# Fitting a minibinder to a bacterial nucleotidyltransferase

The surface this binder covers is a mostly helical face of a bacterial nucleotidyltransferase, where hydrophobic side chains lie among acidic and basic ones. The binder has 90 residues and meets this face with two helices.

Target sequence: MDNNLRWVQRFQNFDDALKTFSRVFERYQATPNDEVIQIALIQAFEFTFEIAWKTMKDFLEYEGYSGAGNSKQTVRVAFQAGLIANAEGWMAAIARRNMTSHVYNAVVLQETIDFIRDEFKPLVQALYNKLSDQLNSKQ

Starting binder: MSEEDEEEEIERKRKRLKQILQLLAEMFEIKIKESDSPEDKLATVEKYIKALFAILRKEINDPEMKEEVLALIRRFLEYRQEVKEEARRQ

This is the structural model for those sequences.
Amino acid sequence: MDNNLRWVQRFQNFDDALKTFSRVFERYQATPNDEVIQIALIQAFEFTFEIAWKTMKDFLEYEGYSGAGNSKQTVRVAFQAGLIANAEGWMAAIARRNMTSHVYNAVVLQETIDFIRDEFKPLVQALYNKLSDQLNSKQ
Amino acid sequence: MSEEDEEEEIERKRKRLKQILQLLAEMFEIKIKESDSPEDKLATVEKYIKALFAILRKEINDPEMKEEVLALIRRFLEYRQEVKEEARRQ
């Protein structure tokens, strides 16, 4: 495997991020009303989301796609390329990520936790699986 | 409820907090390795400082645990200063 490829290097960090996110999520499931773990889960969401869409971007650029500049543009190109199936879910993740400046408002916190549990976790796992398949099939 | 049951509950809370702080530090380390610019590093450290202050404001009645949160905040504040110095050199 050519570890010098940018998207492969970022995918390795995405793999580490998803493992850490999963450990935080497991602790959230064990004590879902613990406000400290809820704060950690918000950070895990922001952290994983940022690495995920940048991995998308690097992969699309490696494949020769253009127009993947910011997160919204990257999600659109990723959908057109077939890298993701649920563009609307990823657009919702962008919106939630932009709202994290208000994360300590009780309503925003709970809405964000619900989104992470019900929507984000499946989205990011699907992306990971697709990129992992791309890595294995190209080698 | 016995005193032994209360002590076990306090210790469980301490263990959970320590694990959460370690996970936050791990996430921070990964994100910093991902960062391409001092601006990205500054944005990252600011978010983690805010999260740690939010944790500190929760009803953590254990002085040792409060100090662990404060110690991590101090390390991130020092890192923030280092990144600001790095940005001036570039």

Nothing here comes from a binding experiment; every structure and every effect is a prediction. Each trial mutates the binder and is compared with the best design so far.

## 1. E26R/D40E

Binder Glu26, on the first helix, forms a salt bridge with target Arg23, while Asp40, on the second, has no steady contact. Would you expect E26R/D40E to loosen the binder's hold?

No, the predicted hold tightens, and both mutations are carried forward. Arg26 pairs with target Asp16, and Glu40 still has no steady partner. With an acid and a base both in reach, position 26 can form a bridge with either charge, so the contacts don't show which mutation helps.

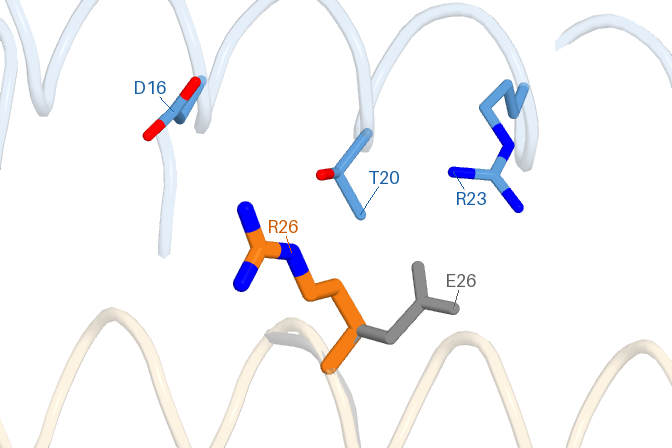
E26R near target Asp16, Thr20 and Arg23, with the old side chain gray, the new one orange and target residues blue. The close-ups each come from a single predicted structure, whose polar contacts are dashed; the discussion ignores those that don't recur across predictions.

## 2. I55F

Ile55, on the binder's second helix, rests against target Val36 and Ile39. Hypothetically, would I55F make binding worse or better?

Much worse, by prediction, so Ile55 stays. The phenylalanine keeps both partners and reaches target Ala40, but binder Leu24 loses its own contact with that alanine. The rigid ring probably crowds a space that isoleucine already fills.

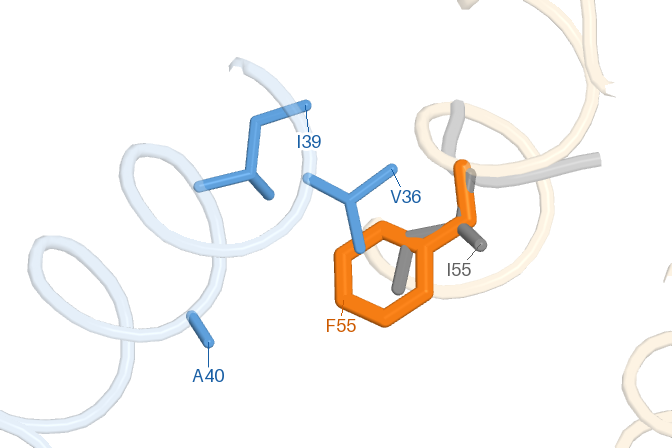
I55F with target Val36, Ile39 and Ala40.

## 3. Q19I/I20S

On the binder's first helix, Gln19 hydrogen-bonds to target Arg27, and Ile20 lies against target Arg27, Ile37 and Ala40. Can you tell how binding shifts, if at all, with Q19I/I20S?

Predicted binding shifts sharply downward, and the pair is dropped. Ile19 touches Arg27 without the hydrogen bond, and Ser20 only grazes target Val36 and Ile37. A small polar residue likely leaves this hydrophobic patch poorly covered, though either mutation may contribute.

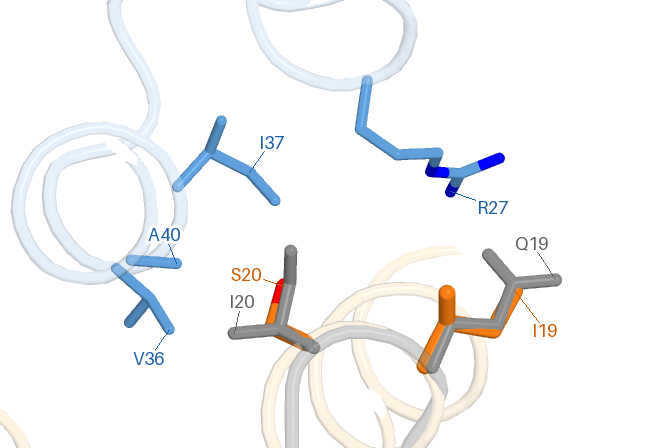
Q19I and I20S with target Arg27, Val36, Ile37 and Ala40.

## 4. E34D

Binder Glu34, at the end of the first helix, forms a salt bridge with target Arg10, hydrogen-bonds to Asn13 and touches Ile51. If we swap in E34D, does the binder hold on any differently?

Yes, it holds on better in the model, and Asp34 is kept. It retains those partners and adds a salt bridge to target Lys54, plus hydrogen bonds involving backbone with Arg10 and Lys54. Nearby, binder Asp36 also pairs with Arg10. The shorter acid seems to let this end of the helix settle more snugly against a basic site.

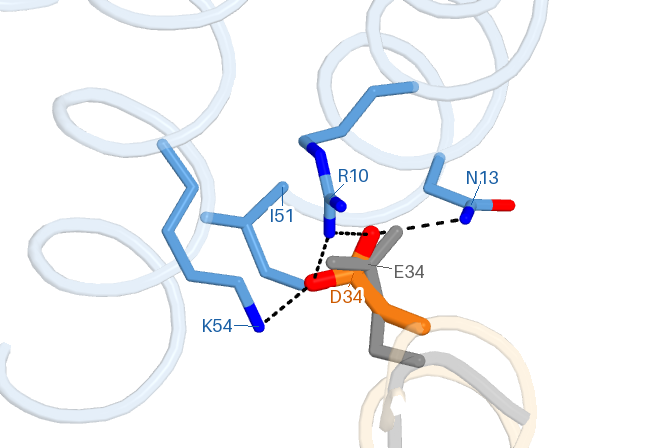
E34D with target Arg10, Asn13, Ile51 and Lys54.

## 5. R26Y/K58E

Binder Arg26 pairs with target Asp16. Lys58, on the second helix, bridges to target Glu35 and lies along Val36 and Ile39. What's the verdict on R26Y/K58E?

Unfavourable, with weaker predicted binding, so neither is kept. Tyr26 rests on target Thr20, and both salt bridges are gone. Glu58 now puts a negative charge beside Glu35, a plausible source of repulsion, although the two mutations aren't tested separately.

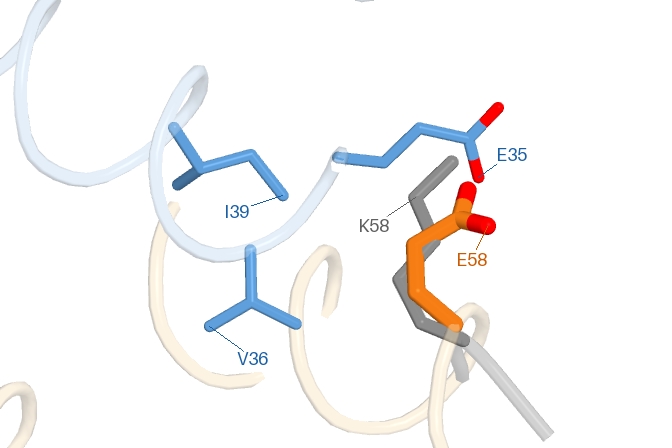
K58E with target Glu35, Val36 and Ile39.

## 6. K33H

Lys33, late in the binder's first helix, only brushes target Asn13. Would you expect K33H to loosen the hold?

No, the computed hold is about the same, and Lys33 stays. Histidine brushes Asn13 just as lightly, which suggests that this position adds little to the interface.

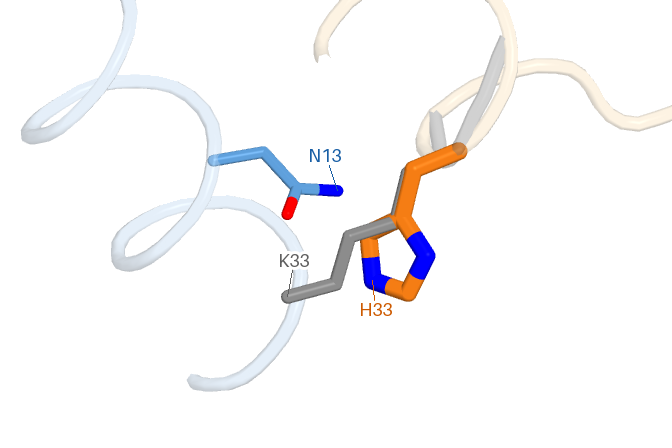
K33H beside target Asn13.

## 7. E29R/I32V

Glu29 and Ile32 sit on the binder's first helix, and neither has a steady contact with the target. Would E29R/I32V make binding worse or better?

Far worse, the prediction says, and both are discarded. The variant cannot be placed on the target with confidence, and interface contacts don't explain why. Reversing a charge or trimming a hydrophobic side chain might disturb the binder's own fold.

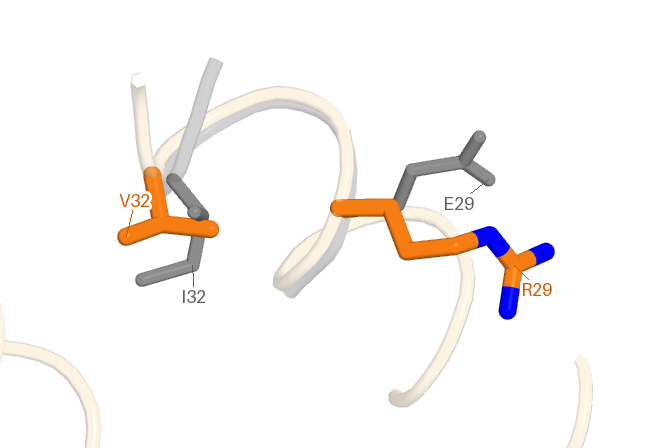
E29R and I32V, with no target residue close enough to be drawn.

## 8. Q19M/D34E

Binder Gln19 hydrogen-bonds to target Arg27, and binder Asp34 sits among target Arg10, Asn13, Ile51 and Lys54. How does binding shift, if at all, with Q19M/D34E?

It shifts downward in the model, so the best design so far stands. Met19 touches Arg27 but loses the hydrogen bond. Glu34 gives up Lys54 and the backbone hydrogen bonds, and binder Asp36 parts from Arg10. Undoing trial 4 could account for the decline, leaving methionine's share unclear.

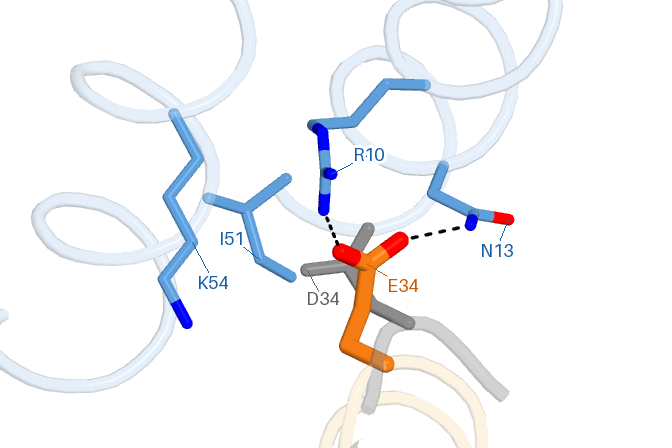
D34E with target Arg10, Asn13, Ile51 and Lys54.

## 9. D34Y

Binder Asp34 forms salt bridges with target Arg10 and Lys54 and a hydrogen bond with Asn13. With D34Y swapped in, does the binder hold on any differently?

Yes, it is predicted to lose some of its hold, and Asp34 remains. Tyrosine merely leans on Asn13, with none of the salt bridges or hydrogen bonds. Among the three residues tried here, the site appears to prefer one that is both short and acidic.

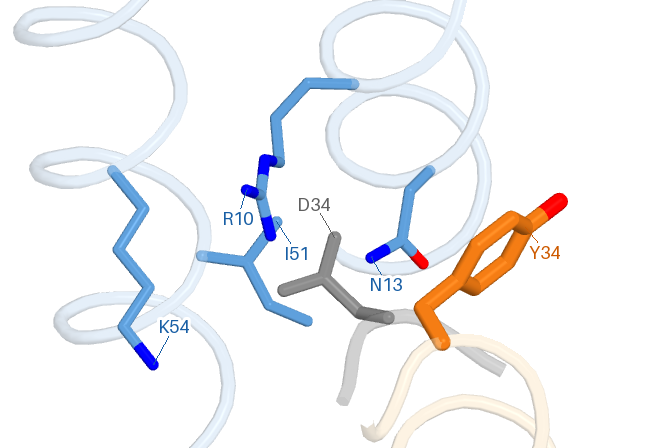
D34Y with target Arg10, Asn13, Ile51 and Lys54.

## 10. L23Y/I30R

Along the binder's first helix, Leu23 contacts target Arg23 and Val24, and Ile30 contacts target Asp16 and Phe47. What's the verdict on L23Y/I30R?

Strongly unfavourable: predicted binding is much weaker, and the pair is set aside. Both new residues keep the old partners. Arg30 even bridges to Asp16, but binder Arg26 loses that bridge and ends up near the like charge of target Arg23. Competition for one acid may hurt, as may larger, more polar groups at two hydrophobic positions.

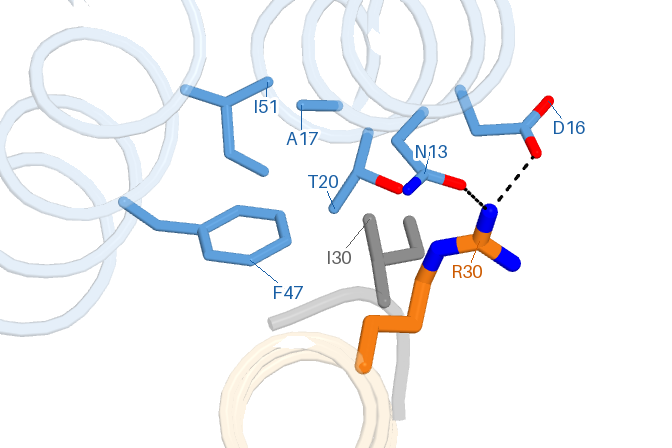
I30R with target Asn13, Asp16, Ala17, Thr20, Phe47 and Ile51.

## 11. D36Q

Asp36, in the loop between the binder's helices, forms a salt bridge with target Arg10. Would you expect D36Q to loosen the hold?

No, the modelled hold is essentially unchanged, and Asp36 stays. Gln36 hardly reaches Arg10, and binder Asp34 loses its links to target Lys54. These interactions therefore look dispensable, perhaps because Asp34 still engages Arg10 and Asn13.

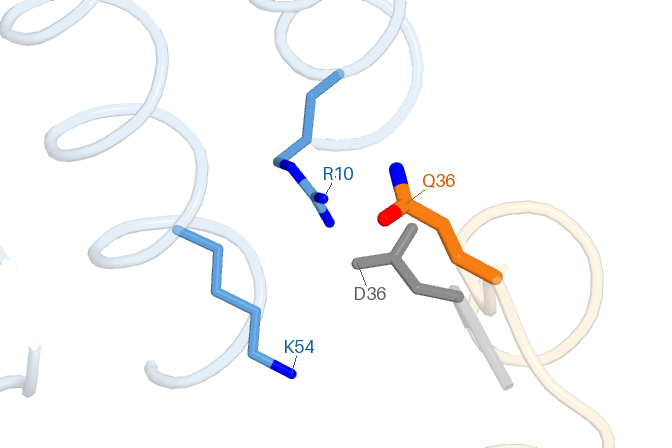
D36Q with target Arg10 and Lys54.

## 12. R16S/M27K

Binder Arg16 touches target Thr31 and bridges to the target's Asp34. Met27, further along the first helix, nestles against target Gln43, Ala44 and Phe47. Would R16S/M27K make binding worse or better?

Far worse in the prediction, so neither is carried forward. No reliable bound arrangement emerges. Burying a lysine's charge among largely nonpolar neighbours is the likelier cause, but the removal of Arg16 can't be separated from it.

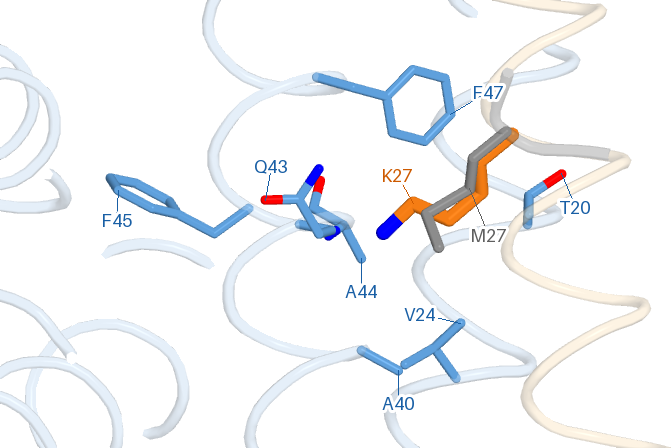
M27K, with the variant laid onto the earlier design's pose, near target Thr20, Val24, Ala40, Gln43, Ala44, Phe45 and Phe47.

## 13. M27F/A54R

Binder Met27 contacts target Gln43, Ala44 and Phe47, while Ala54, on the second helix, touches target Tyr104. Can you say how binding shifts with M27F/A54R?

Computed binding shifts downward, and both are dropped. Phe27 spreads over target Ala17, Thr20, Phe21, Val24, Ala44 and Phe47, yet binder Ile30 loses Phe47. Arg54 meets target Ile39 instead of Tyr104. Either bulkier residue could be upsetting the fit, so a wider reach is no guarantee of a better design.

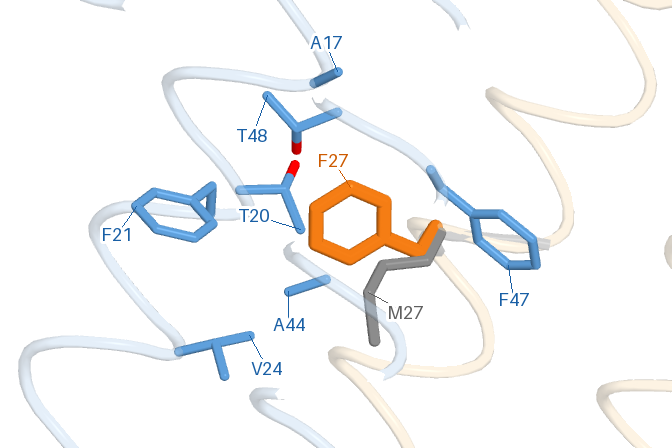
M27F with target Ala17, Thr20, Phe21, Val24, Ala44, Phe47 and Thr48.

## 14. R26N/Y48E

Binder Arg26 bridges to target Asp16, and Tyr48, on the second helix, skims target Gln43 and Phe47. If we swap in R26N/Y48E, does the binder hold on any differently?

Not really; the predicted hold is much as before, and the pair isn't adopted. Asn26 only grazes target Thr20, while Glu48 hydrogen-bonds to Gln43. Either the Asp16 bridge is worth little or the new hydrogen bond offsets its loss.

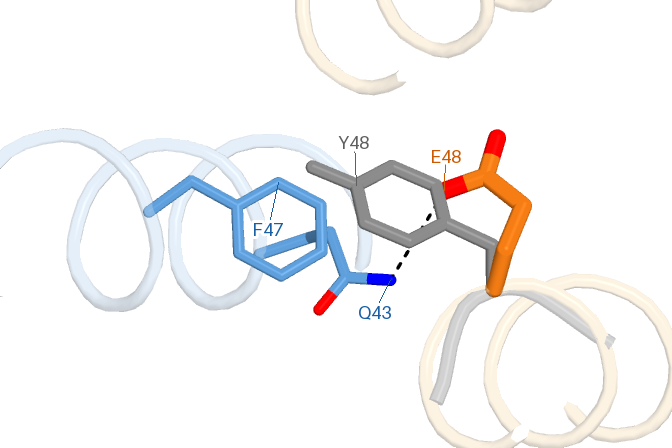
Y48E with target Gln43 and Phe47.

## 15. R16L/A51L

Binder Arg16 touches target Thr31 and pairs with the target's Asp34. Ala51, on the second helix, sits against target Gln43. What's the verdict on R16L/A51L?

Neutral, with predicted binding about level, so the best design so far is retained. Leu16 touches the same two residues without a salt bridge, and Leu51 adds target Ile39. The Arg16 bridge seems replaceable, which points more toward Lys27 as the trouble in trial 12.

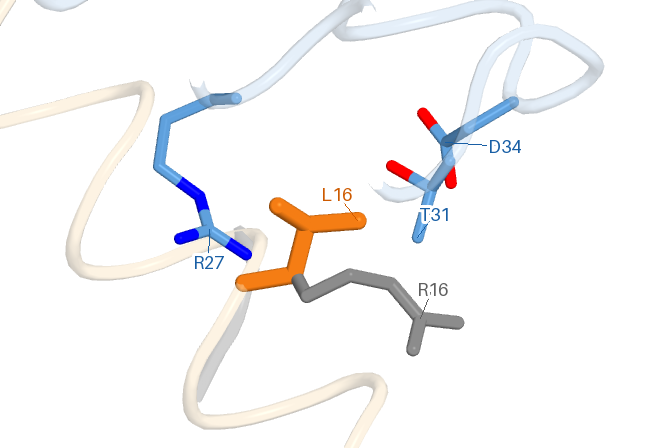
R16L with target Arg27, Thr31 and Asp34.

## 16. I20Q/E40L

Binder Ile20 now rests on target Val36 and Ile37, and binder Glu40 now pairs with target Lys54. Would you expect I20Q/E40L to loosen the hold?

Yes, the modelled hold loosens greatly, and both are rejected. The binder has no confidently predicted place on the target. As in trial 3, a polar residue at position 20 accompanies a large decline, suggesting a need for hydrophobic cover, though removing the acid at position 40 may also count.

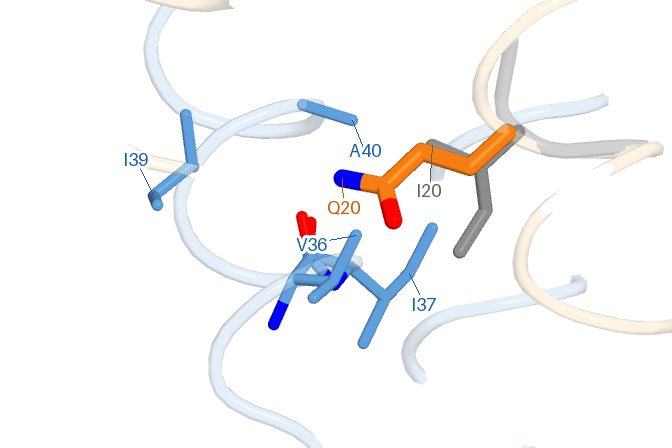
I20Q, with the variant laid onto the earlier design's pose, near target Val36, Ile37, Ile39 and Ala40.

## 17. K31A/E59V

Lys31, on the binder's first helix, lies over target Phe47 and Ile51, close to the like charge of target Lys54. Glu59, on the second, has no steady contact. Hypothetically, would K31A/E59V make binding worse or better?

Better, by prediction, and both are carried forward. Ala31 still touches Phe47 but brings no charge near Lys54, and Val59 lightly meets target Val36. Relief of repulsion is a reasonable explanation, though neither mutation is tested alone.

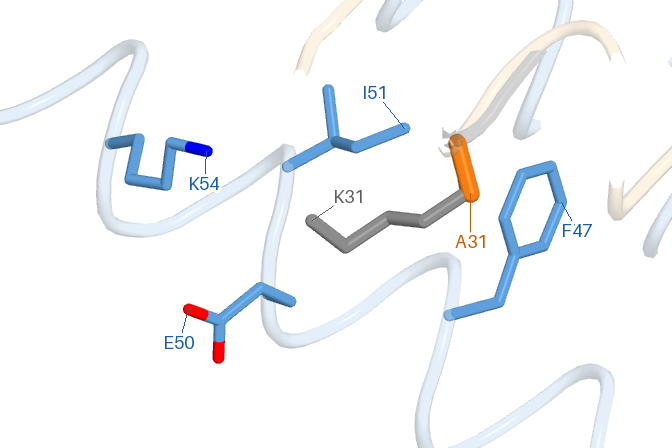
K31A with target Phe47, Glu50, Ile51 and Lys54.

## 18. R26E/Y48I

Binder Arg26 pairs with target Asp16, and binder Tyr48 rests on target Gln43. How does binding shift, if at all, with R26E/Y48I?

Predicted binding hardly shifts, and neither is kept. Glu26 returns to target Arg23, and Ile48 skims target Gln43 and Phe47. Together with trial 14, this suggests that both positions are tolerant and that Arg26 may not explain the gain in trial 1.

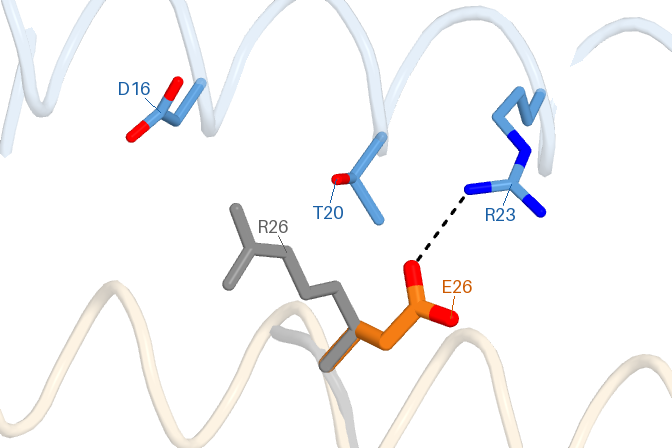
R26E with target Asp16, Thr20 and Arg23.

## What this target wants

The best design overall comes from trial 17 and carries E26R/K31A/E34D/D40E/E59V. It is predicted to bind far better than the start, with a confidently modelled interface.

Final binder: MSEEDEEEEIERKRKRLKQILQLLARMFEIAIKDSDSPEEKLATVEKYIKALFAILRKVINDPEMKEEVLALIRRFLEYRQEVKEEARRQ

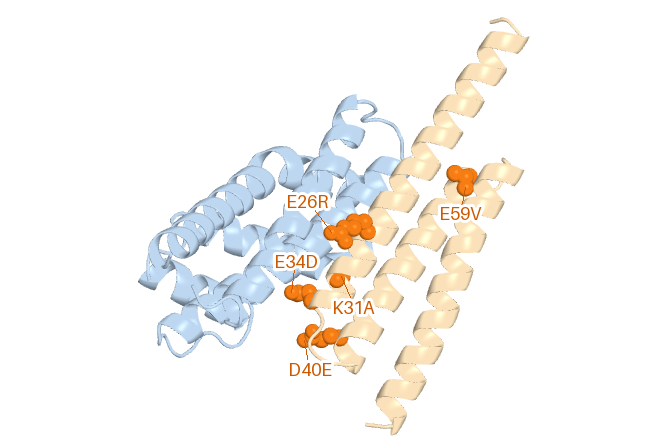
The final complex, with the target pale blue, the binder pale orange and the side chains that differ from the start as orange spheres.

The predictions favor a hydrophobic core of moderately sized side chains. Binder Ile20, Leu23, Leu24, Met27 and Ile30 cover a strip that includes target Val24, Ile37, Ala40, Ala44 and Phe47, while binder Ile55 covers target Val36 and Ile39. Every variant that puts a polar, charged or aromatic residue into this core fares worse, although only I55F is tested alone and Leu24 is never changed.

Around the core, the clearest preference is for a short acid at binder position 34, facing target Arg10, Asn13 and Lys54. On evidence from paired mutations, the predictions also favor a small uncharged residue at binder position 31, an acid at 40 near target Lys54, a base at 58 beside target Glu35, and a hydrogen-bonding residue at 19 for target Arg27. Binder positions 16, 26, 33, 36, 48 and 51 appear more forgiving.

The modelled results argue against burying charge, crowding the core with rings and placing like charges together. They also favor leaving binder Glu29 and Ile32 alone, since even residues with no steady target contact can matter.